Client: How does a small protein grip a surface crowded with glutamates, whose charges are already comfortable in water? My target is a PPC domain-containing protein, and my minibinder has 70 residues.

Target: MKTLEHGGASQVVIVALEPGEMLLESIREAVAARDIRNGVVVSGIGTLKTCRMHYITHTDFPPEDAFFTVRGPLELVSVSGIIADGQPHLHITVSEGEDQVWAGHLEPESEVAYLAEIAILVFNALEMTRRKDPRRKVSLLGPKG

Starting design: MVKIFIIVTVPDEDFAKVKSAVQEAVDEVRANMDDPFGRPTFTIDVDDIRVVAYPKKGDIRVLVYPADHH

Structure prediction before any mutation:
């Protein structure tokens, strides 16, 4: 187990997306444009026309992912995750109608329907990165320096 | 003239591995960007490096970053 602590000032960045904008692509553009190195996506809500995500197919090592796309009018119930070394790792939950929910790892090709609103908390004094464990083939969060 | 904007967030040695994938992704988006029924985003993975290209305001954006594993 590793613990990484931020005790300094934090800033909030809001990303507001319009119809037809791509969810992950736009978040990554905003992170790069504002040089957000370390932070957390604490909230993301809105609506999507399509959502592409992946999930794990087993719990052995190395991991294996499967990908799928949901089409239709979707509520973006949540998107959240950690930004380390400028790289967001985000999970998403979407719903359709009264009784269908999908969740997984957010992928490119997820298109905003009416709007999306994303809140990012920026950590200015914490330096994090992800390093691939060569035996287990998983990238693990840790201190950059 | 369509402008191409590329944001690279991998080391130079990793970017060198994906130059042809970047060109392929750009070509795919260019071929489809005026089609209202075409795919808006094209993604190529080379090893653990992801290349994502998509249209924005008549231009093409490309992101190059480490592929995520859950």
């Amino acid at each position: 187990m590793k613990t990484l602590e931020h005790g300094g000032a934090s800033q909030v960045v809001i990303v507001a997306l319009e119809p037809g904008e791509m969810l992950l692509e736009s978040i990554r553009e905003a992170v790069a444009a504002r040089d957000i190195r370390n932070g957390v996506v604490v909230s993301g809500i809105g609506t999507l026309k399509t959502c592409r995500m992946h999930y794990i197919t087993h719990t052995d090592f190395p991991p294996e992912d499967a990908f799928f796309t949901v089409r239709g009018p979707l509520e973006l119930v949540s998107v959240s995750g950690i930004i380390a070394d400028g790289q967001p790792h985000l999970h998403i939950t979407v719903s359709e109608g009264e009784d269908q929910v999908w969740a997984g790892h957010l992928e490119p090709e997820s298109e905003v329907a009416y709007l999306a609103e994303i809140a990012i908390l920026v950590f200015n004094a914490l330096e994090m990165t992800r390093r691939k464990d060569p035996r287990r083939k998983v990238s693990l969060l840790g201190p950059k320096g | 003239m369509v402008k191409i904007f590329i944001i690279v967030t991998v080391p130079d040695e990793d970017f060198a591995k994906v130059k042809s994938a970047v060109q392929e992704a750009v070509d795919e988006v260019r071929a489809n960007m005026d089609d209202p029924f075409g795919r808006p985003t094209f993604t190529i993975d080379v090893d653990d490096i992801r290349v994502v290209a998509y249209p924005k305001k008549g231009d093409i954006r490309v992101l190059v970053y480490p592929a995520d594993h859950h």

Consultant: It can pair with those charges, donate hydrogen bonds, or cover the nonpolar stems of the side chains. All structures and binding changes here come from a model's predictions, not from measurement.

Client: Binder Y54 lies against target E25 and E29, hydrogen-bonding to the latter. What does Y54F do?

Consultant: It is predicted to be neutral. The ring keeps target E25 but loses E29, suggesting that the hydroxyl adds little. The starting design stays.

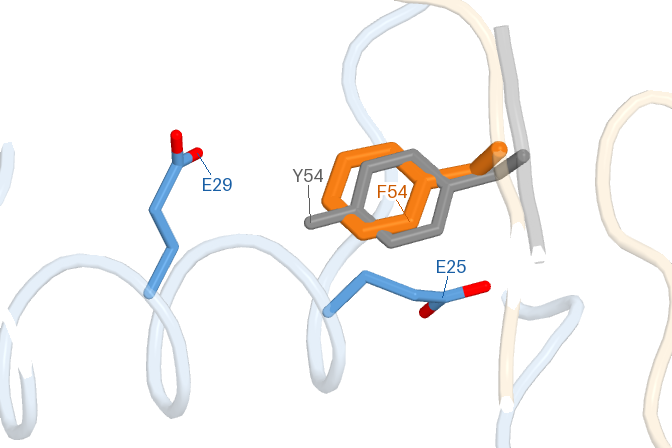
Y54F beside target E25 and E29, with the old side chain gray, the new one orange and target residues blue. Throughout, dashed lines are the polar contacts of just the one model drawn; the description keeps to bonds found in a majority of the models.

Client: And T41A? This loop threonine hydrogen-bonds to target E25 and touches E109.

Consultant: The modelled interaction gets stronger, making this the best design so far. Alanine gives up that bond but still touches target E109, to which binder T43 gains hydrogen bonds. A smaller side chain may let the neighboring strand settle closer.

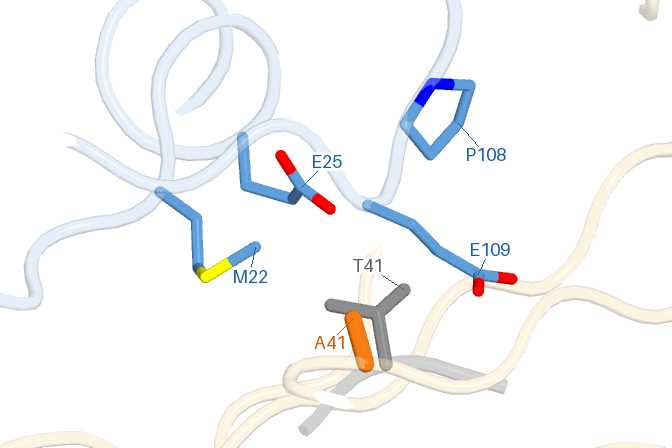
T41A with target M22, E25, P108 and E109.

Client: Building on that, what about Y65W, where a fourth-strand tyrosine rests against target R28?

Consultant: It is a poorer predicted binder, so tyrosine stays. Tryptophan also reaches target L24 and P108, but binder L63 loses its contact with target R28. The larger ring may disturb its neighbor's fit.

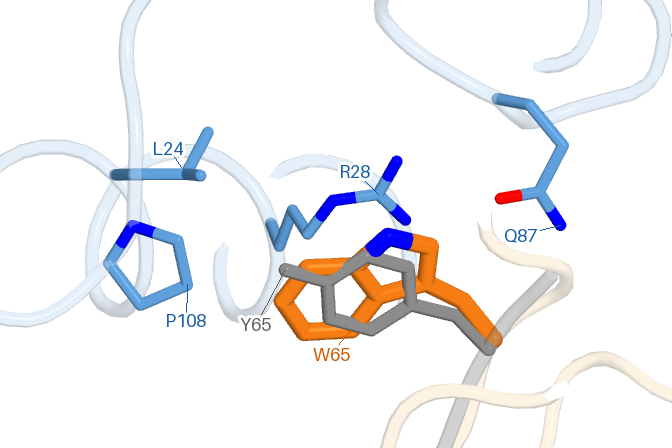
Y65W with target L24, R28, Q87 and P108.

Client: What about K56R+L63R+P66N? Lysine pairs with target E29, leucine covers E25 and R28, and proline meets Q87.

Consultant: The calculation strongly disfavors it, and the binder cannot be placed reliably. Arginine at 63 might be repelled by target R28, but this design cannot separate the substitutions.

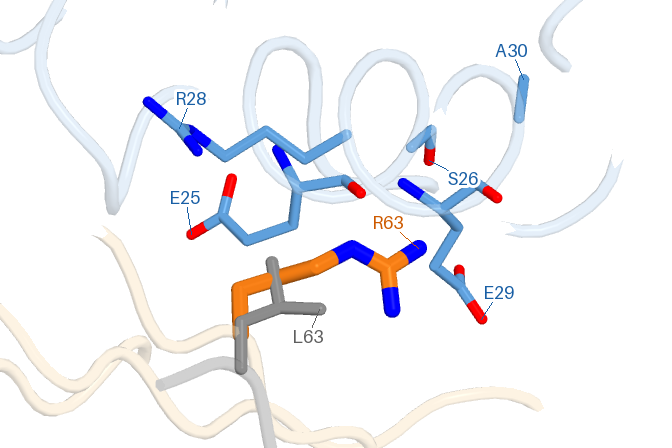
L63R overlaid on the earlier pose, near target E25, R28 and E29.

Client: How does R39F+Y54V+D68E fare? Arginine pairs with target E109, tyrosine contacts M22, E25 and E29, and aspartate touches H105.

Consultant: The modelled interaction gets much weaker, with no dependable arrangement to inspect. Giving up a salt bridge and a broad ring together could be costly.

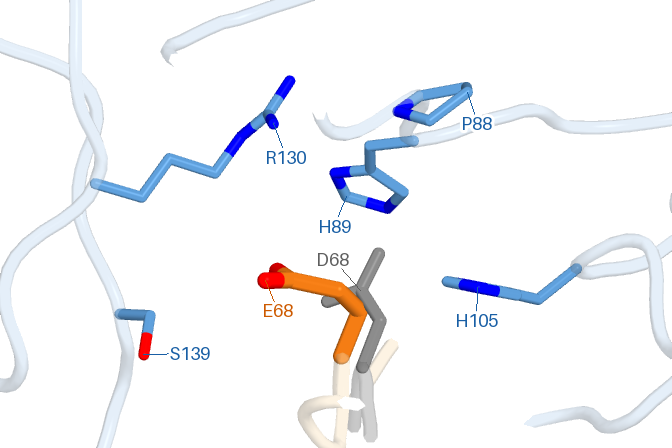
D68E with target H89, H105 and S139.

Client: And P40N+A41N+L63R? Proline sits against target M22, alanine against E109, and leucine against E25 and R28.

Consultant: This is predicted to be strongly deleterious, and its geometry is uncertain. L63R is again a suspect, though asparagine could also undo the advantage of a small residue at 41.

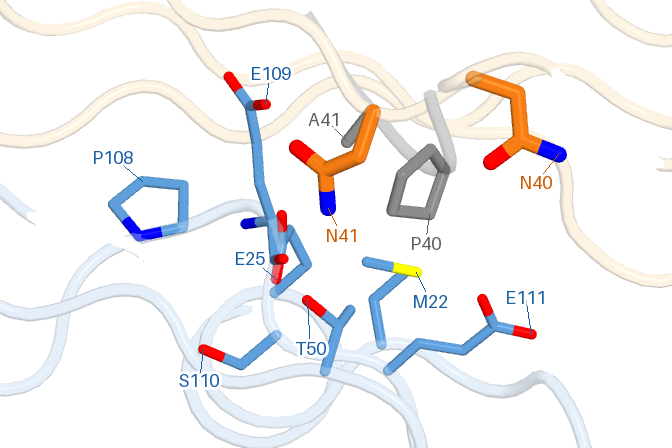
A41N+P40N overlaid on the earlier pose, near target M22, E25 and E109.

Client: In R50M+K56S+R61L, the first arginine pairs with target E107 and touches P108, while the other two residues pair with E29. What happens?

Consultant: The modelled interaction hardly changes, and the design is not kept. Methionine retains contact with target P108, leucine lies against E29, and serine only grazes it. These charge pairs may add little, or nonpolar contact may compensate.

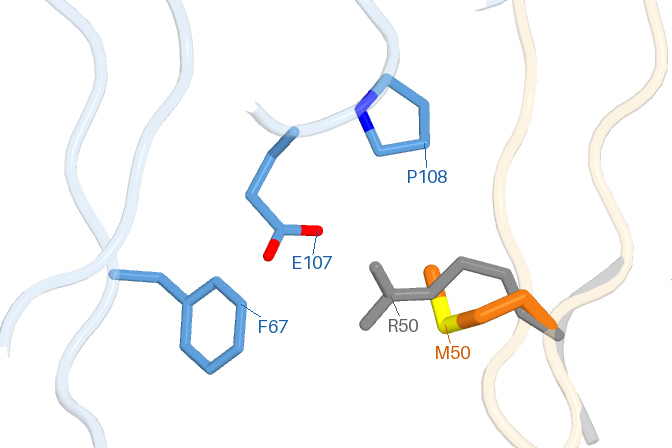
R50M with target F67, E107 and P108.

Client: What of F42L+P66V+D68E? Phenylalanine just brushes target E109, proline meets Q87, and aspartate touches H105.

Consultant: It is heavily disfavored by the calculation. All three new side chains make only glancing contact, and binder T9 loses its hydrogen bonds to target Q87. A looser hold around that glutamine may explain the drop.

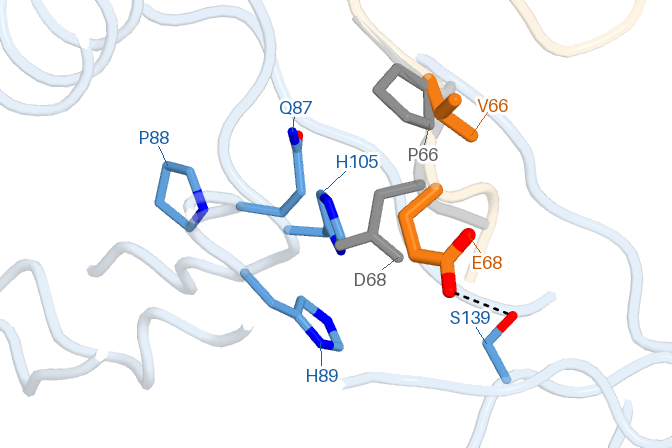
D68E+P66V with target Q87, H89, H105 and S139.

Client: What about L63K alone, at the fourth-strand leucine spanning target E25 and R28?

Consultant: It is a far poorer predicted binder, with no trustworthy placement. Here one substitution is responsible. Leucine probably covers the hydrocarbon stems of both target residues, whereas lysine brings a charge that needs water and may repel R28.

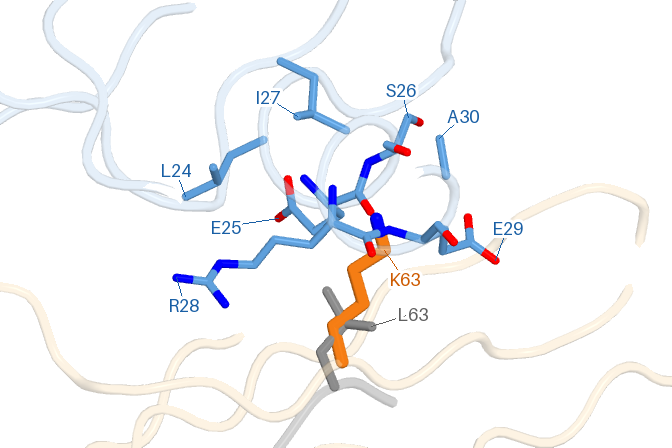
L63K overlaid on the earlier pose, near target E25, R28 and E29.

Client: And R50Y+R61H+H69K? The arginines pair with target E107 and E29, and the histidine in the tail grazes D65.

Consultant: The calculation favors it, so these join T41A in the best design so far. Tyrosine hydrogen-bonds to target E107 while lying against it and P108, histidine hydrogen-bonds to E29, and lysine skims H54, D65 and F67. A ring offering both surface and a hydrogen bond plausibly helps, though its share is not isolated.

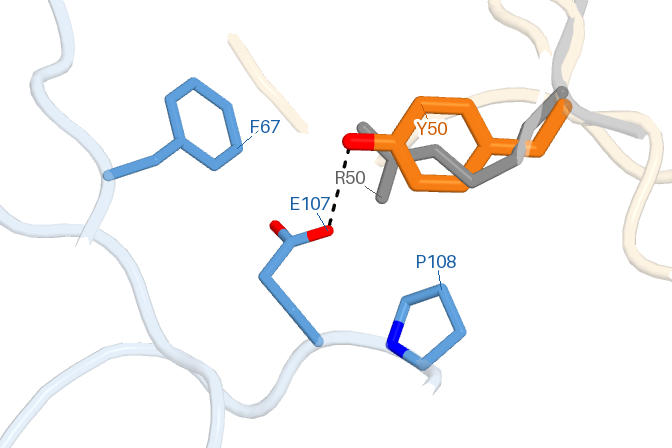
R50Y with target F67, E107 and P108.

Client: From there, what does P40R+V52F+H70D do? Proline now only brushes target E111, valine sits against E25 and P108, and histidine touches P63 and hydrogen-bonds to D65.

Consultant: The modelled interaction weakens greatly, and the binder shifts. Arginine pairs with target E111, phenylalanine meets R28 and P108, and aspartate touches K132, but binder T9 loses its bonds to target Q87. The bulkier residue at 52 may push the sheet out of position.

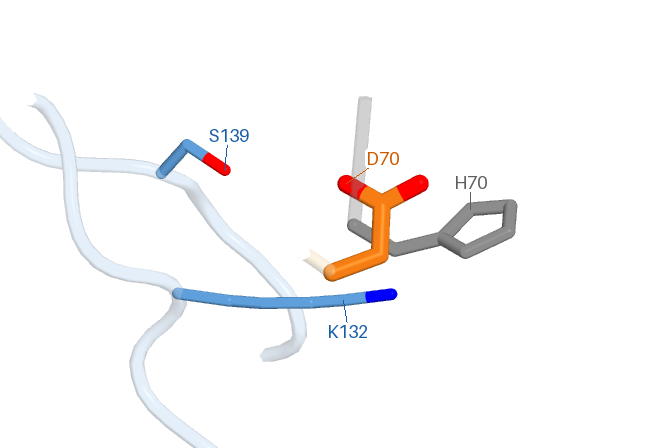
H70D near target K132 and S139, with the old binder overlaid on the new pose.

Client: How about T9Q+F42K+L63Y? Threonine hydrogen-bonds to target Q87, phenylalanine grazes E109, and leucine covers E25 and R28.

Consultant: The prediction is strongly deleterious. Glutamine bonds to target R28 instead of Q87, tyrosine lies on R28 and E29, and lysine scarcely reaches E109. Leaving target Q87 and uncovering E25 could both contribute.

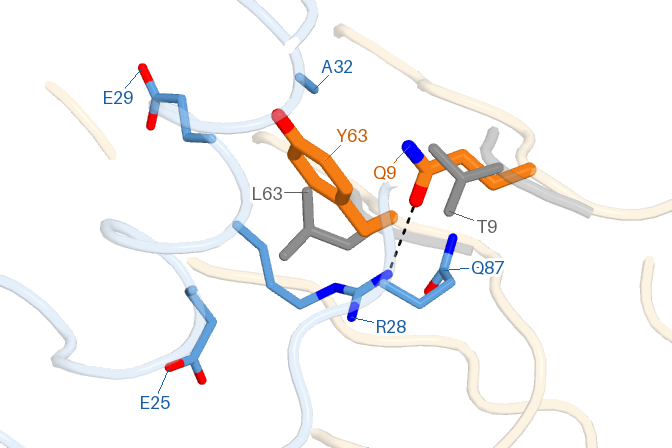
L63Y+T9Q with target E25, R28, E29 and Q87.

Client: And V52Y+P66K+H70Q? Valine contacts target E25 and P108, proline Q87, and histidine P63 and D65.

Consultant: This is a much poorer predicted binder, too uncertain in position to show contacts. Again an aromatic ring may be too large at 52, but the other substitutions could matter as much.

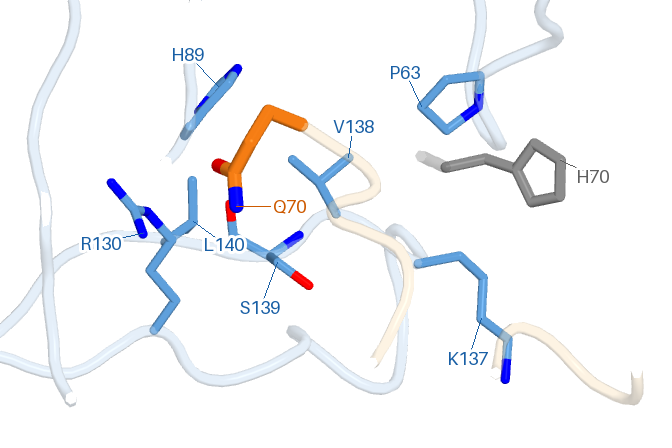
H70Q overlaid on the earlier pose, near target P63, K137 and S139.

Client: What happens with A41E+Y65H+K69Q? Alanine touches target E109, tyrosine rests on R28, and lysine skims H54, D65 and F67.

Consultant: The calculation sharply disfavors it and settles on no reliable complex. Glutamate at 41 would sit near target E25 and E109, so repulsion is one possible cause.

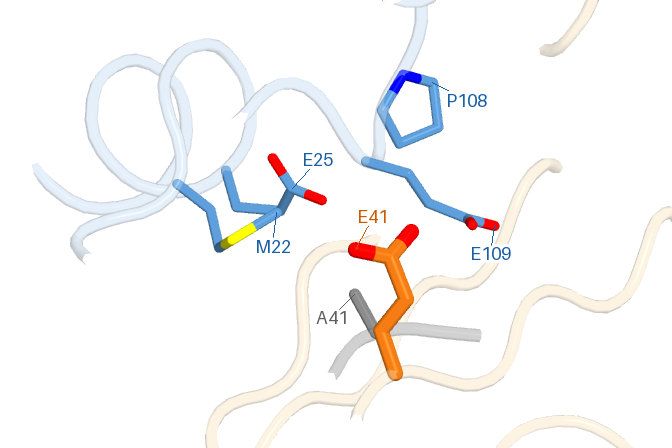
A41E overlaid on the earlier pose, near target E25 and E109.

Client: And Y54F+K56E+Y65N? Binder Y54 contacts target M22, E25 and E29, the lysine pairs with E29, and the other tyrosine covers R28.

Consultant: The modelled interaction gets far weaker, leaving the placement unclear. Since Y54F was neutral earlier, suspicion falls on putting an acid opposite target E29 and removing the ring from R28.

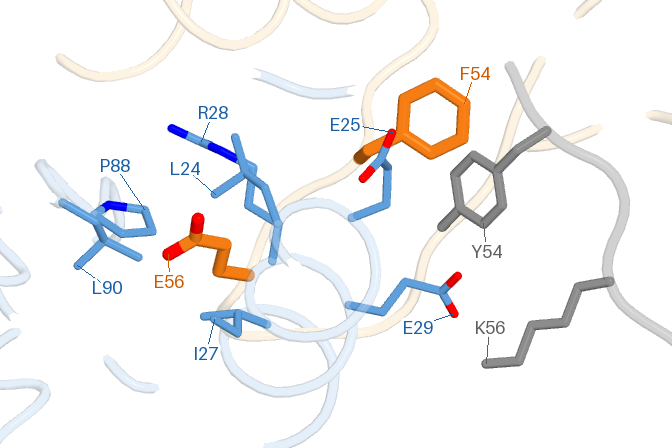
Y54F+K56E overlaid on the earlier pose, near target E25, R28 and E29.

Client: What about H70F alone? The terminal histidine touches target P63 and hydrogen-bonds to D65.

Consultant: It is predicted to be neutral, so histidine stays. Phenylalanine lies against both target residues and keeps the backbone hydrogen bond to D65, suggesting that either ring serves.

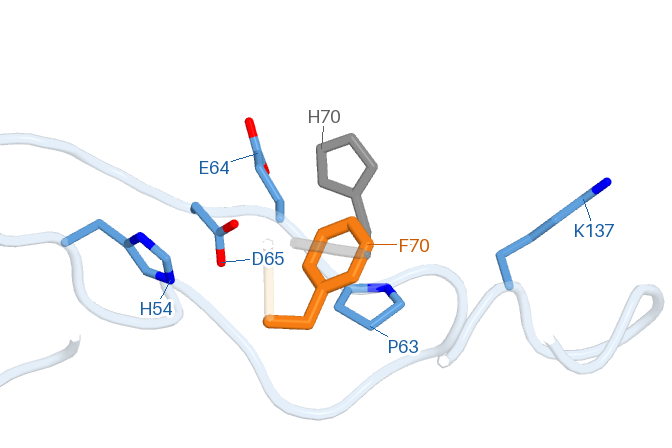
H70F near target P63 and D65, with the old binder overlaid on the new pose.

Client: And I7T+P40Q+D68N? Isoleucine, on the first strand, meets target E29 and A32, proline brushes E111, and aspartate contacts H89 and H105, with a backbone hydrogen bond to the latter.

Consultant: It is predicted to be beneficial and is kept. The new residues touch the target only lightly, while binder K69 settles against target H54 and hydrogen bonds are lost elsewhere. The contacts do not explain the gain.

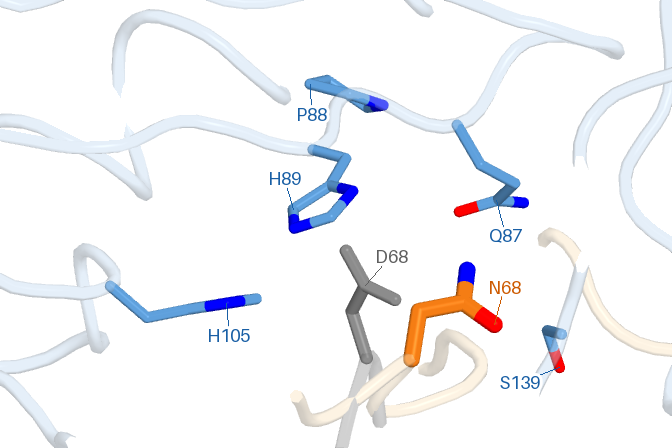
D68N with target Q87, H89, H105 and S139.

Client: Which design is best overall?

Consultant: The one carrying I7T+P40Q+T41A+R50Y+R61H+D68N+H69K, a far better predicted binder than the start, with a confidently modelled interface.

Final design: MVKIFITVTVPDEDFAKVKSAVQEAVDEVRANMDDPFGRQAFTIDVDDIYVVAYPKKGDIHVLVYPANKH

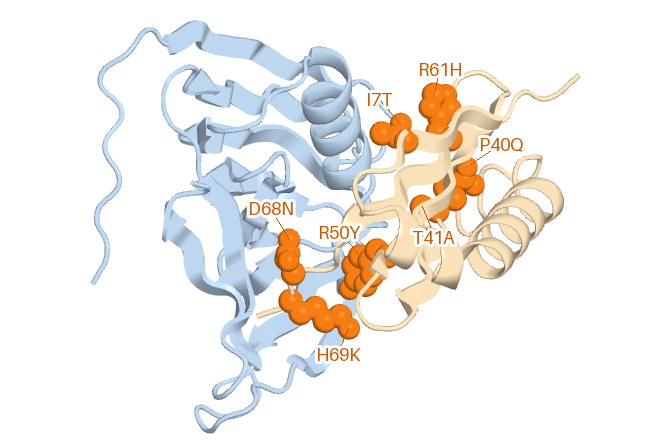
The final complex, with the target pale blue, the binder pale orange and side chains that differ from the start as orange spheres.

Client: So what does this target want from a binder?

Consultant: The predictions favor a sheet of mostly uncharged side chains covering its charged residues. The clearest preferences are leucine at 63 over target E25 and R28, tyrosine rather than tryptophan at 65, and a small alanine at 41, which seems to let binder T43 bond to target E109. Binder Y50, V52 and Y54 extend that cover across target E107, P108, E25 and M22.

Around this patch, the favored design holds target Q87 with binder T9 and P66, pairs binder R39 and K56 with target E109 and E29, and rests a ring at 70 on target P63.

The predictions argue against positive charge at 63. Less certainly, because those substitutions came in groups, they also argue against aromatic bulk at 52, acids at 41 or 56, and anything that loosens the hold on target Q87.